The target is Topoisomerase I damage affected protein 2 from Komagataella.

Target sequence: MKIEETKQINIESLPLEKDLLVEKIKSAVEDPELELGPELVKKLISEILGELTSKSSLHKFFVNVVRIQGVEGDNLNICNTSGGHWDQHKDGLLNFKVEVEGGILMVSIVWLRSQ

Starting binder: SRRRRFKVELTVNGRKVPVDGEVVVEDSGMIWIDLAANEKVTLEEAMSIGEAMTEYSLYLFLQQ

A model of the two together, with the target as the first chain:
């Protein structure tokens, strides 16, 4: 498994340690009871949102995962799942690319902070 | 909870990509958005489609 951080904007405004998010990604992907699929993605999104909302009630969070699976050049499934809570604003972004056996996860975490 | 299904066509690097979508708004205030496509593409092209889906998903989220 490789986890590569591909972009960050205004990381200082993230209400928790980035390493905690990396650990949540690893934990979800390494869970022996879940295969790469919609259940794994939904669990990952729920766990990330749980951590984010426990640290801040003043942010609106948007967590998005693109799951790409299948046979390159023949049929690739591109499945985008996002989850979020309605709250109040101001911006940040953190992207990860996670390469695993059987596919790729593109994880985007967006936080919006009130002024 | 509220559930809305829809279809949308995204244009990604000149390719028209038919996408099946769903938005769920739970009573808790939790919002779920699912977008799906199947394409005969390279991995690089699939990742570009994924980026376009991410942007569209954020747009939908902000409309809620």
């Amino acid at each position: 498994m490789k986890i590569e951080e591909t972009k960050q904007i205004n990381i200082e405004s993230l209400p928790l340690e980035k390493d905690l998010l990396v650990e949540k990604i690893k934990s979800a992907v390494e869970d022996p009871e879940l295969e790469l699929g919609p259940e794994l993605v939904k669990k990952l999104i729920s766990e990330i949102l749980g951590e984010l909302t426990s640290k801040s009630s003043l942010h609106k969070f948007f967590v998005n995962v693109v799951r790409i699976q299948g046979v390159e050049g023949d049929n690739l499934n591109i499945c985008n799942t996002s989850g979020g809570h309605w709250d109040q604003h101001k911006d940040g972004l953190l992207n990860f690319k996670v390469e695993v056996e059987g596919g790729i996860l593109m994880v985007s975490i967006v936080w919006l902070r009130s002024q | 909870s509220r559930r809305r299904r829809f279809k949308v066509e995204l244009t990604v690097n000149g390719r028209k990509v038919p996408v099946d979508g769903e938005v769920v708004v739970e009573d808790s205030g939790m919002i779920w958005i699912d977008l799906a496509a199947n394409e005969k593409v390279t991995l690089e092209e699939a990742m570009s489609i994924g980026e376009a889906m991410t942007e569209y998903s954020l747009y939908l989220f902000l409309q809620q």

All structures and binding effects here are computed rather than measured, so they may be mistaken.

## Mutant 1: W32Y

Binder Trp32, on the third strand, rests against target Lys42, Ile45, Thr81 and Gly83. Is the W32Y mutant predicted to bind less well than the starting design?

Result: Yes, less well. Tyr32 keeps only the Gly83 contact, probably because its smaller ring cannot reach the target's helix.

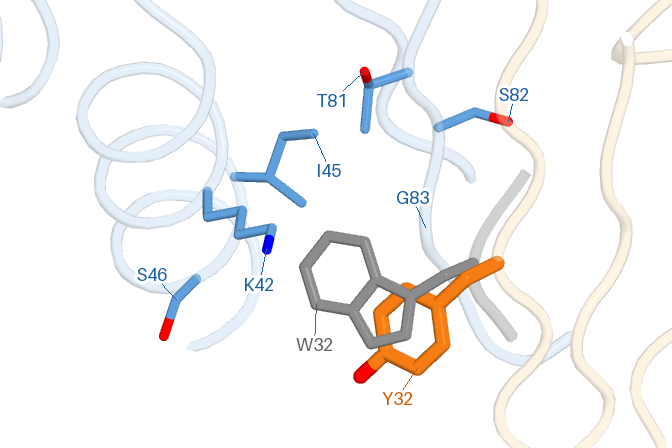
W32Y, with the old side chain gray, the new one orange, and target residues including Lys42, Ile45 and Gly83 blue. Only one of the repeated predictions is pictured each time, with dashes for its possible hydrogen bonds; only those that persist from model to model count as bonds in the text.

## Mutant 2: L43M

Leu43, in the binder's helix, touches target Glu72 and Ile104. Would L43M likely compromise the binder's hold?

Result: Unlikely; the predicted hold stays about the same, and the starting design remains the incumbent. Met43 meets target Ile68, Leu76 and Ile104, but contacts lost at binder positions 39 to 41 may offset the added packing.

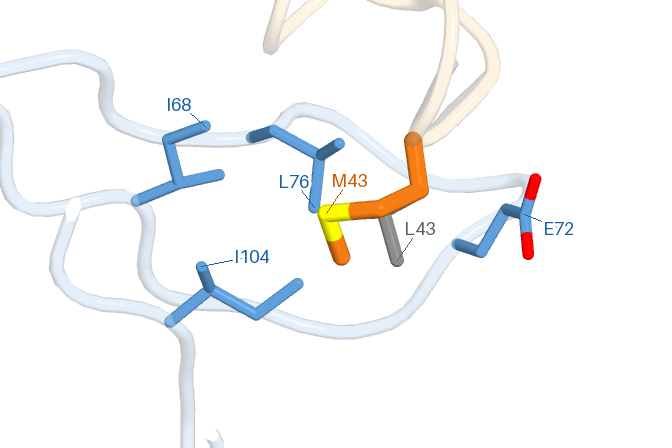
L43M beside target Ile68, Glu72, Leu76 and Ile104.

## Mutant 3: N38T/L58M/F61N

Binder Asn38 hydrogen-bonds to target Asn77. In the binder's helix, Leu58 and Phe61 lean on target Phe62, and Phe61 also meets target Gly84. Does N38T/L58M/F61N give better predicted affinity than the incumbent has?

Result: Yes, better, and it becomes the incumbent. Thr38 keeps the hydrogen bond and adds target Asn75, Met58 reaches target Trp86, and Asn61 hydrogen-bonds to the target backbone at Gly84 and Trp86. These contacts may anchor the helix end, though this mutant cannot apportion credit.

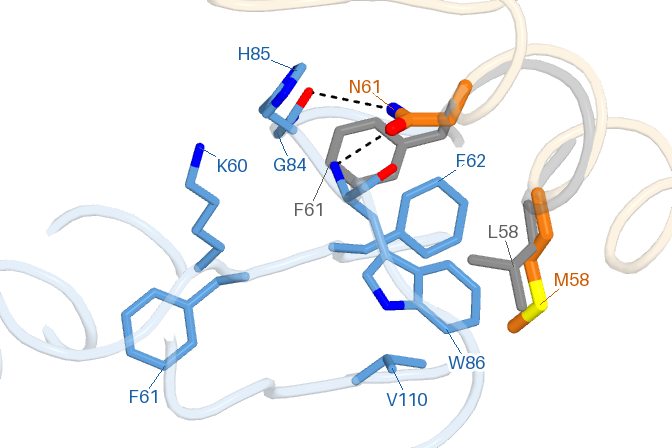
F61N and L58M near target Phe62, Gly84 and Trp86.

## Mutant 4: A36S/T38R/M47R

Binder Ala36 grazes target Ile78 and Cys79, Thr38 bonds to target Asn77, and Met47 lies against target Ile68, Lys97 and Met106. How is binding affected by A36S/T38R/M47R?

Result: Negatively, in the prediction. Ser36 settles against Cys79, but Arg38 loses the hydrogen bond, and Arg47 leaves Ile68 and sits near the like-charged Lys97. Either loss, or the repulsion, could contribute.

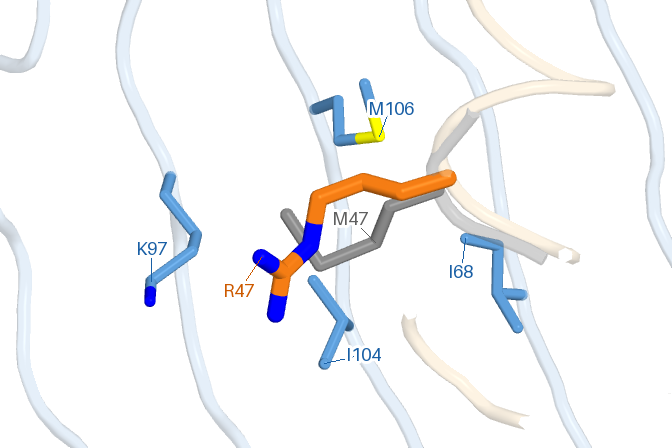
M47R among target Ile68, Lys97 and Met106.

## Mutant 5: N61F

Binder Asn61 bonds to the backbone of target Gly84 and Trp86. Does N61F, which restores the original ring, bind less well than the incumbent?

Result: Yes, it is predicted to. The ring touches target Phe62, Gly84, His85 and Trp86 but cannot make those bonds, and binder Leu62 loses target Asp87. This reversal isolates Asn61 as beneficial, probably through its amide's hydrogen bonds.

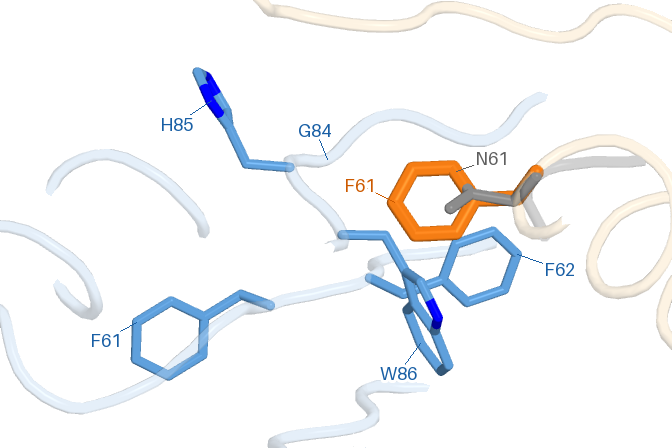
N61F against target Phe62, Gly84, His85 and Trp86.

## Mutant 6: I33Y

Binder Ile33 pairs backbone to backbone with target Ser82. Would I33Y likely compromise the binder's hold?

Result: Yes, a weaker hold is expected. The pairing survives, but binder Asn61 loses its bonds to the target backbone and binder Leu62 leaves target Asp87. The bulkier ring may displace the helix end.

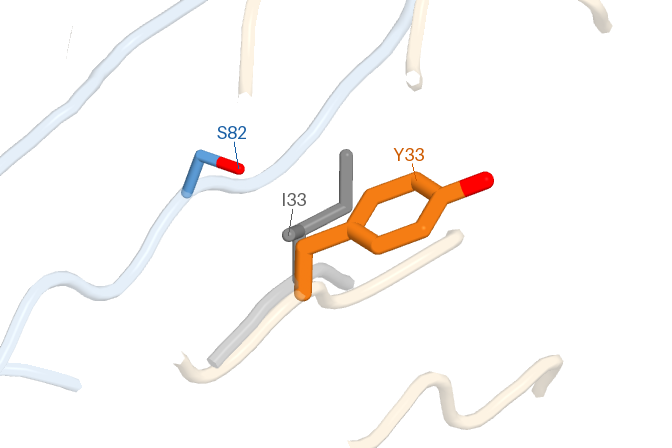
I33Y opposite target Ser82.

## Mutant 7: M47E/E51A/M58V

Along the binder's helix, Met47 contacts target Ile68, Lys97 and Met106, Glu51 skims that methionine, and Met58 touches target Phe62 and Trp86. Does M47E/E51A/M58V improve affinity over the incumbent?

Result: No, predicted affinity is far poorer. Glu47 forms a salt bridge with Lys97 but loses Ile68, while Ala51 and Val58 keep their neighbors. Hydrogen bonds from binder Leu43 and Asn61 to target Glu72 and Gly84 disappear. The charge pair apparently cannot compensate for a poorly seated helix.

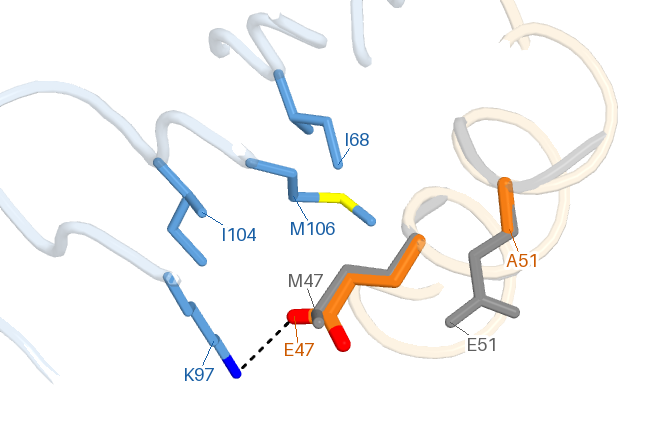
M47E and E51A near target Ile68, Lys97 and Met106.

## Mutant 8: M30V

Met30, early in the binder's third strand, lies against target Leu49, Gly83 and Gly84. How is binding affected by M30V?

Result: Negatively, as modelled. Val30 only brushes target Gly84 and His85, and seems too short to reach Leu49.

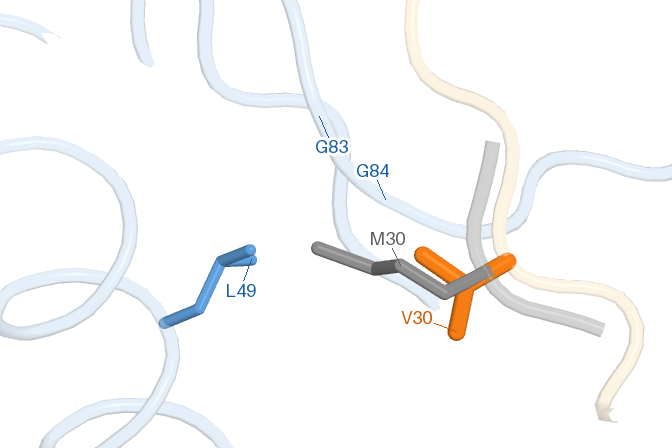
M30V facing target Leu49, Gly83 and Gly84.

## Mutant 9: A46L/M53Y/M58F

In the binder's helix, Ala46 meets target Ile68 and Ile78, Met53 meets target Ile78 and Asn80, and Met58 meets target Phe62 and Trp86. Does A46L/M53Y/M58F bind less well than the incumbent?

Result: Yes, far less well by prediction. No reliable bound arrangement emerges, so there are no contacts to interpret. The larger side chains may together overcrowd this helix face.

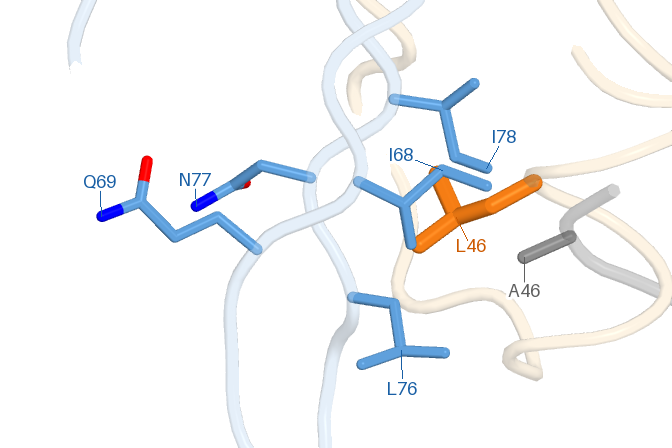
A46L, laid onto the earlier design's pose, near target Ile68, Leu76 and Ile78.

## Mutant 10: L62V

Binder Leu62, near the helix end, touches target loop residues Asp87 and Gln88. Would L62V likely compromise the binder's hold?

Result: Unlikely; the hold is predicted to tighten, and this mutant becomes the incumbent. Val62 keeps both contacts and adds target Trp86, suggesting that a compact side chain fits this loop more closely.

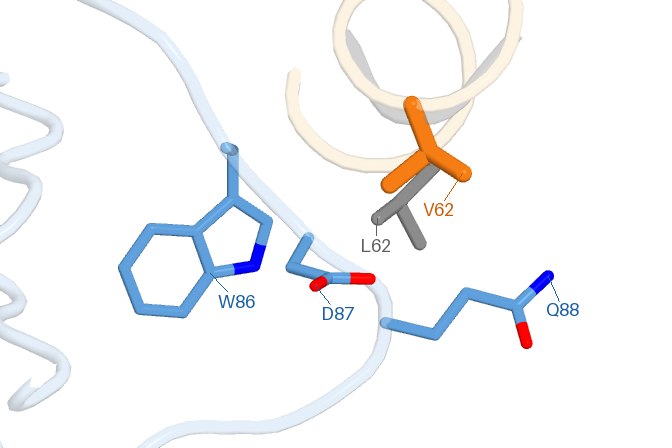
L62V beside target Trp86, Asp87 and Gln88.

## Mutant 11: M30I

Binder Met30 spans target Leu49, Gly83 and Gly84. Does M30I give better affinity than the incumbent has?

Result: No, computed affinity is poorer. Ile30 makes only a glancing contact with Gly84. Like valine, it branches near the backbone and probably lacks methionine's flexible reach.

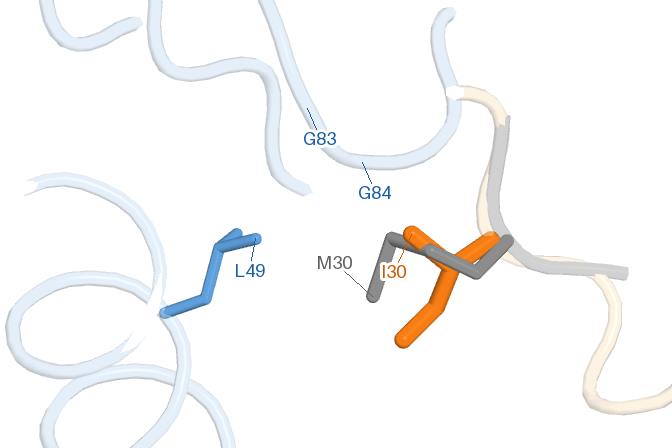
M30I facing target Leu49, Gly83 and Gly84.

## Mutant 12: L43I/S57H/V62M

Binder Leu43 touches target Glu72 and Ile104, Ser57 hydrogen-bonds to target Ser82, and Val62 rests on target Trp86 through Gln88. How is binding affected by L43I/S57H/V62M?

Result: Very negatively, in the prediction. The mutant cannot be placed on the target with confidence. Histidine may be too large for the serine's site, but no edit is isolated.

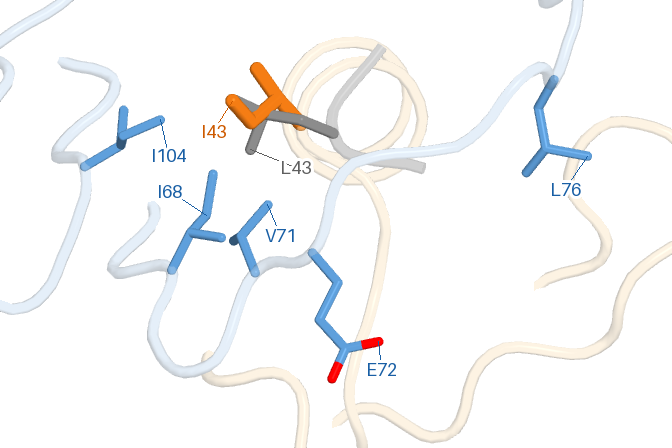
L43I near target Ile68, Glu72, Leu76 and Ile104.

## Mutant 13: I31M/D34T/E51Q

Binder Ile31 pairs with the backbone of target Gly84, Asp34 hydrogen-bonds to target Thr81, and Glu51 skims target Met106. Does I31M/D34T/E51Q bind less well than the incumbent?

Result: Yes, modelled binding is much weaker. Met31 and Gln51 keep the old contacts, but Thr34 loses the Thr81 bond. Binder Leu35 and Glu39 also lose packing, so a loosened strand may be responsible.

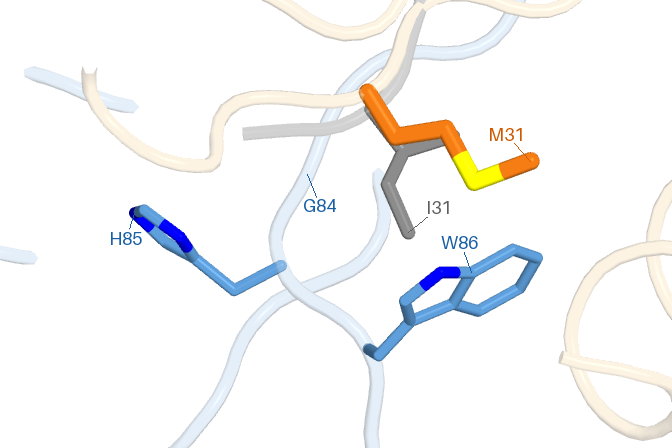
I31M beside target Gly84, His85 and Trp86.

## Mutant 14: I33M/A46S/M53F

Binder Ile33 pairs with target Ser82, while binder Ala46 and Met53 both contact target Ile78. Would I33M/A46S/M53F likely compromise the hold?

Result: Yes, severely, according to the prediction, which yields no trustworthy complex. A hydroxyl at 46 and a rigid ring at 53 might suit this nonpolar patch poorly, but the cause is unresolved.

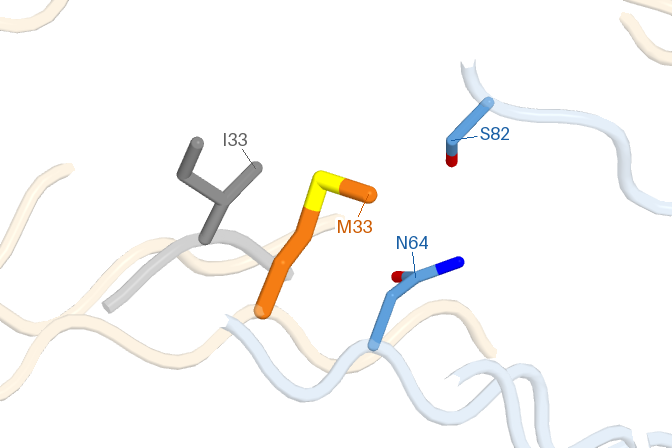
I33M near target Asn64 and Ser82.

## Mutant 15: I31A/L43E/G50A

Binder Ile31 pairs with target Gly84, Leu43 touches target Glu72 and Ile104, and Gly50 lightly contacts target Val66, Ile78, Asn80 and Met106. Does I31A/L43E/G50A improve affinity over the incumbent?

Result: No, predicted affinity is far poorer. Ala31 stays paired, Glu43 forms a salt bridge with target Lys97, and Ala50 presses on Val66 and Met106. However, binder Thr54 and Ser57 lose bonds to target Asn80 and Ser82. The added methyl or charge may shift the helix.

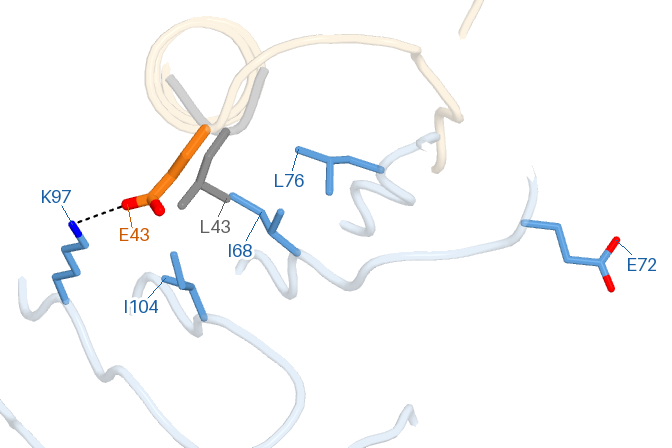
L43E among target Glu72, Lys97 and Ile104.

## Mutant 16: L35Y/A36F/T42Y

Binder Leu35 pairs with target Asn80, Ala36 grazes target Ile78 and Cys79, and loop residue Thr42 brushes target Glu72 and Leu76. How is binding affected by L35Y/A36F/T42Y?

Result: Very negatively, as computed. Tyr35 stays paired, Phe36 leans on Cys79, and Tyr42 skims target Asp74 and Asn75. Binder Thr54 and Ser57 again lose bonds to target Asn80 and Ser82, suggesting that the added rings disturb the helix's seating.

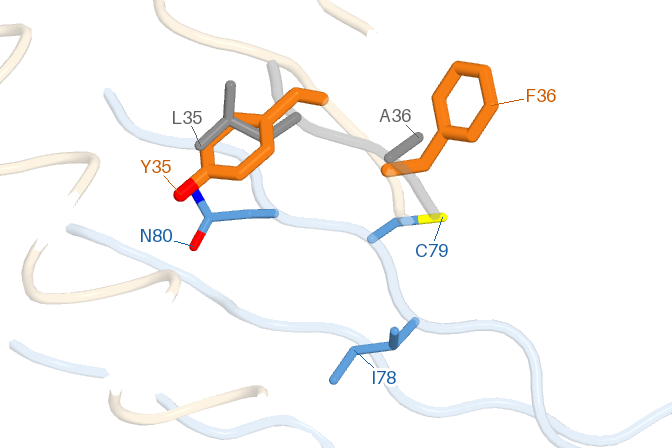
L35Y and A36F along target Ile78, Cys79 and Asn80.

## What does this target want from a binder?

The best design carries N38T/L58M/F61N/L62V and is predicted to bind far better than the starting design.

Final binder: SRRRRFKVELTVNGRKVPVDGEVVVEDSGMIWIDLAATEKVTLEEAMSIGEAMTEYSMYLNVQQ

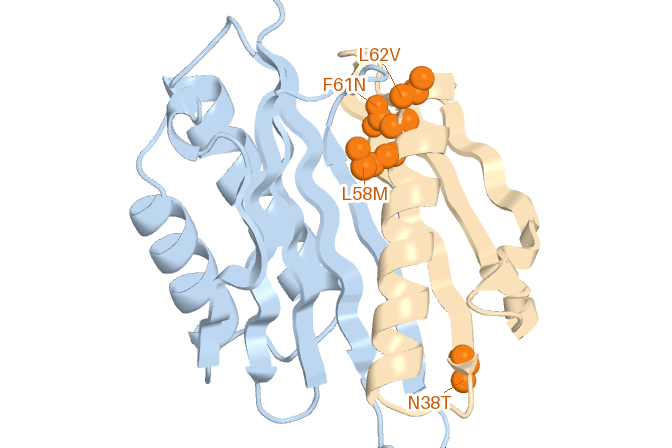
The final complex, with the target pale blue, the binder pale orange and side chains that differ from the start as orange spheres.

The predictions favor a binder strand whose backbone pairs with the target through positions 31, 33, 35, 37 and 39. Along it, they prefer long, flexible Met30 and broad Trp32, which reach the target's helix, and isoleucine over tyrosine at 33. Binder Asp34 and Thr38 supply side-chain hydrogen bonds.

On the binder's helix, the favored design covers nonpolar target residues with Leu43, Ala46, Met47, Ile49, Met53 and Met58, and methionine serves about equally at 43. Small polar Thr54 and Ser57 add hydrogen bonds. The clearest preferences here are an amide at 61 and compact valine at 62.

The predictions disfavor branched replacements at binder position 30 and phenylalanine at 61. More tentatively, since those edits come in groups, they disfavor charges at 43 or 47, even with a salt bridge, and extra bulk on the helix's contact face or at 35 and 36.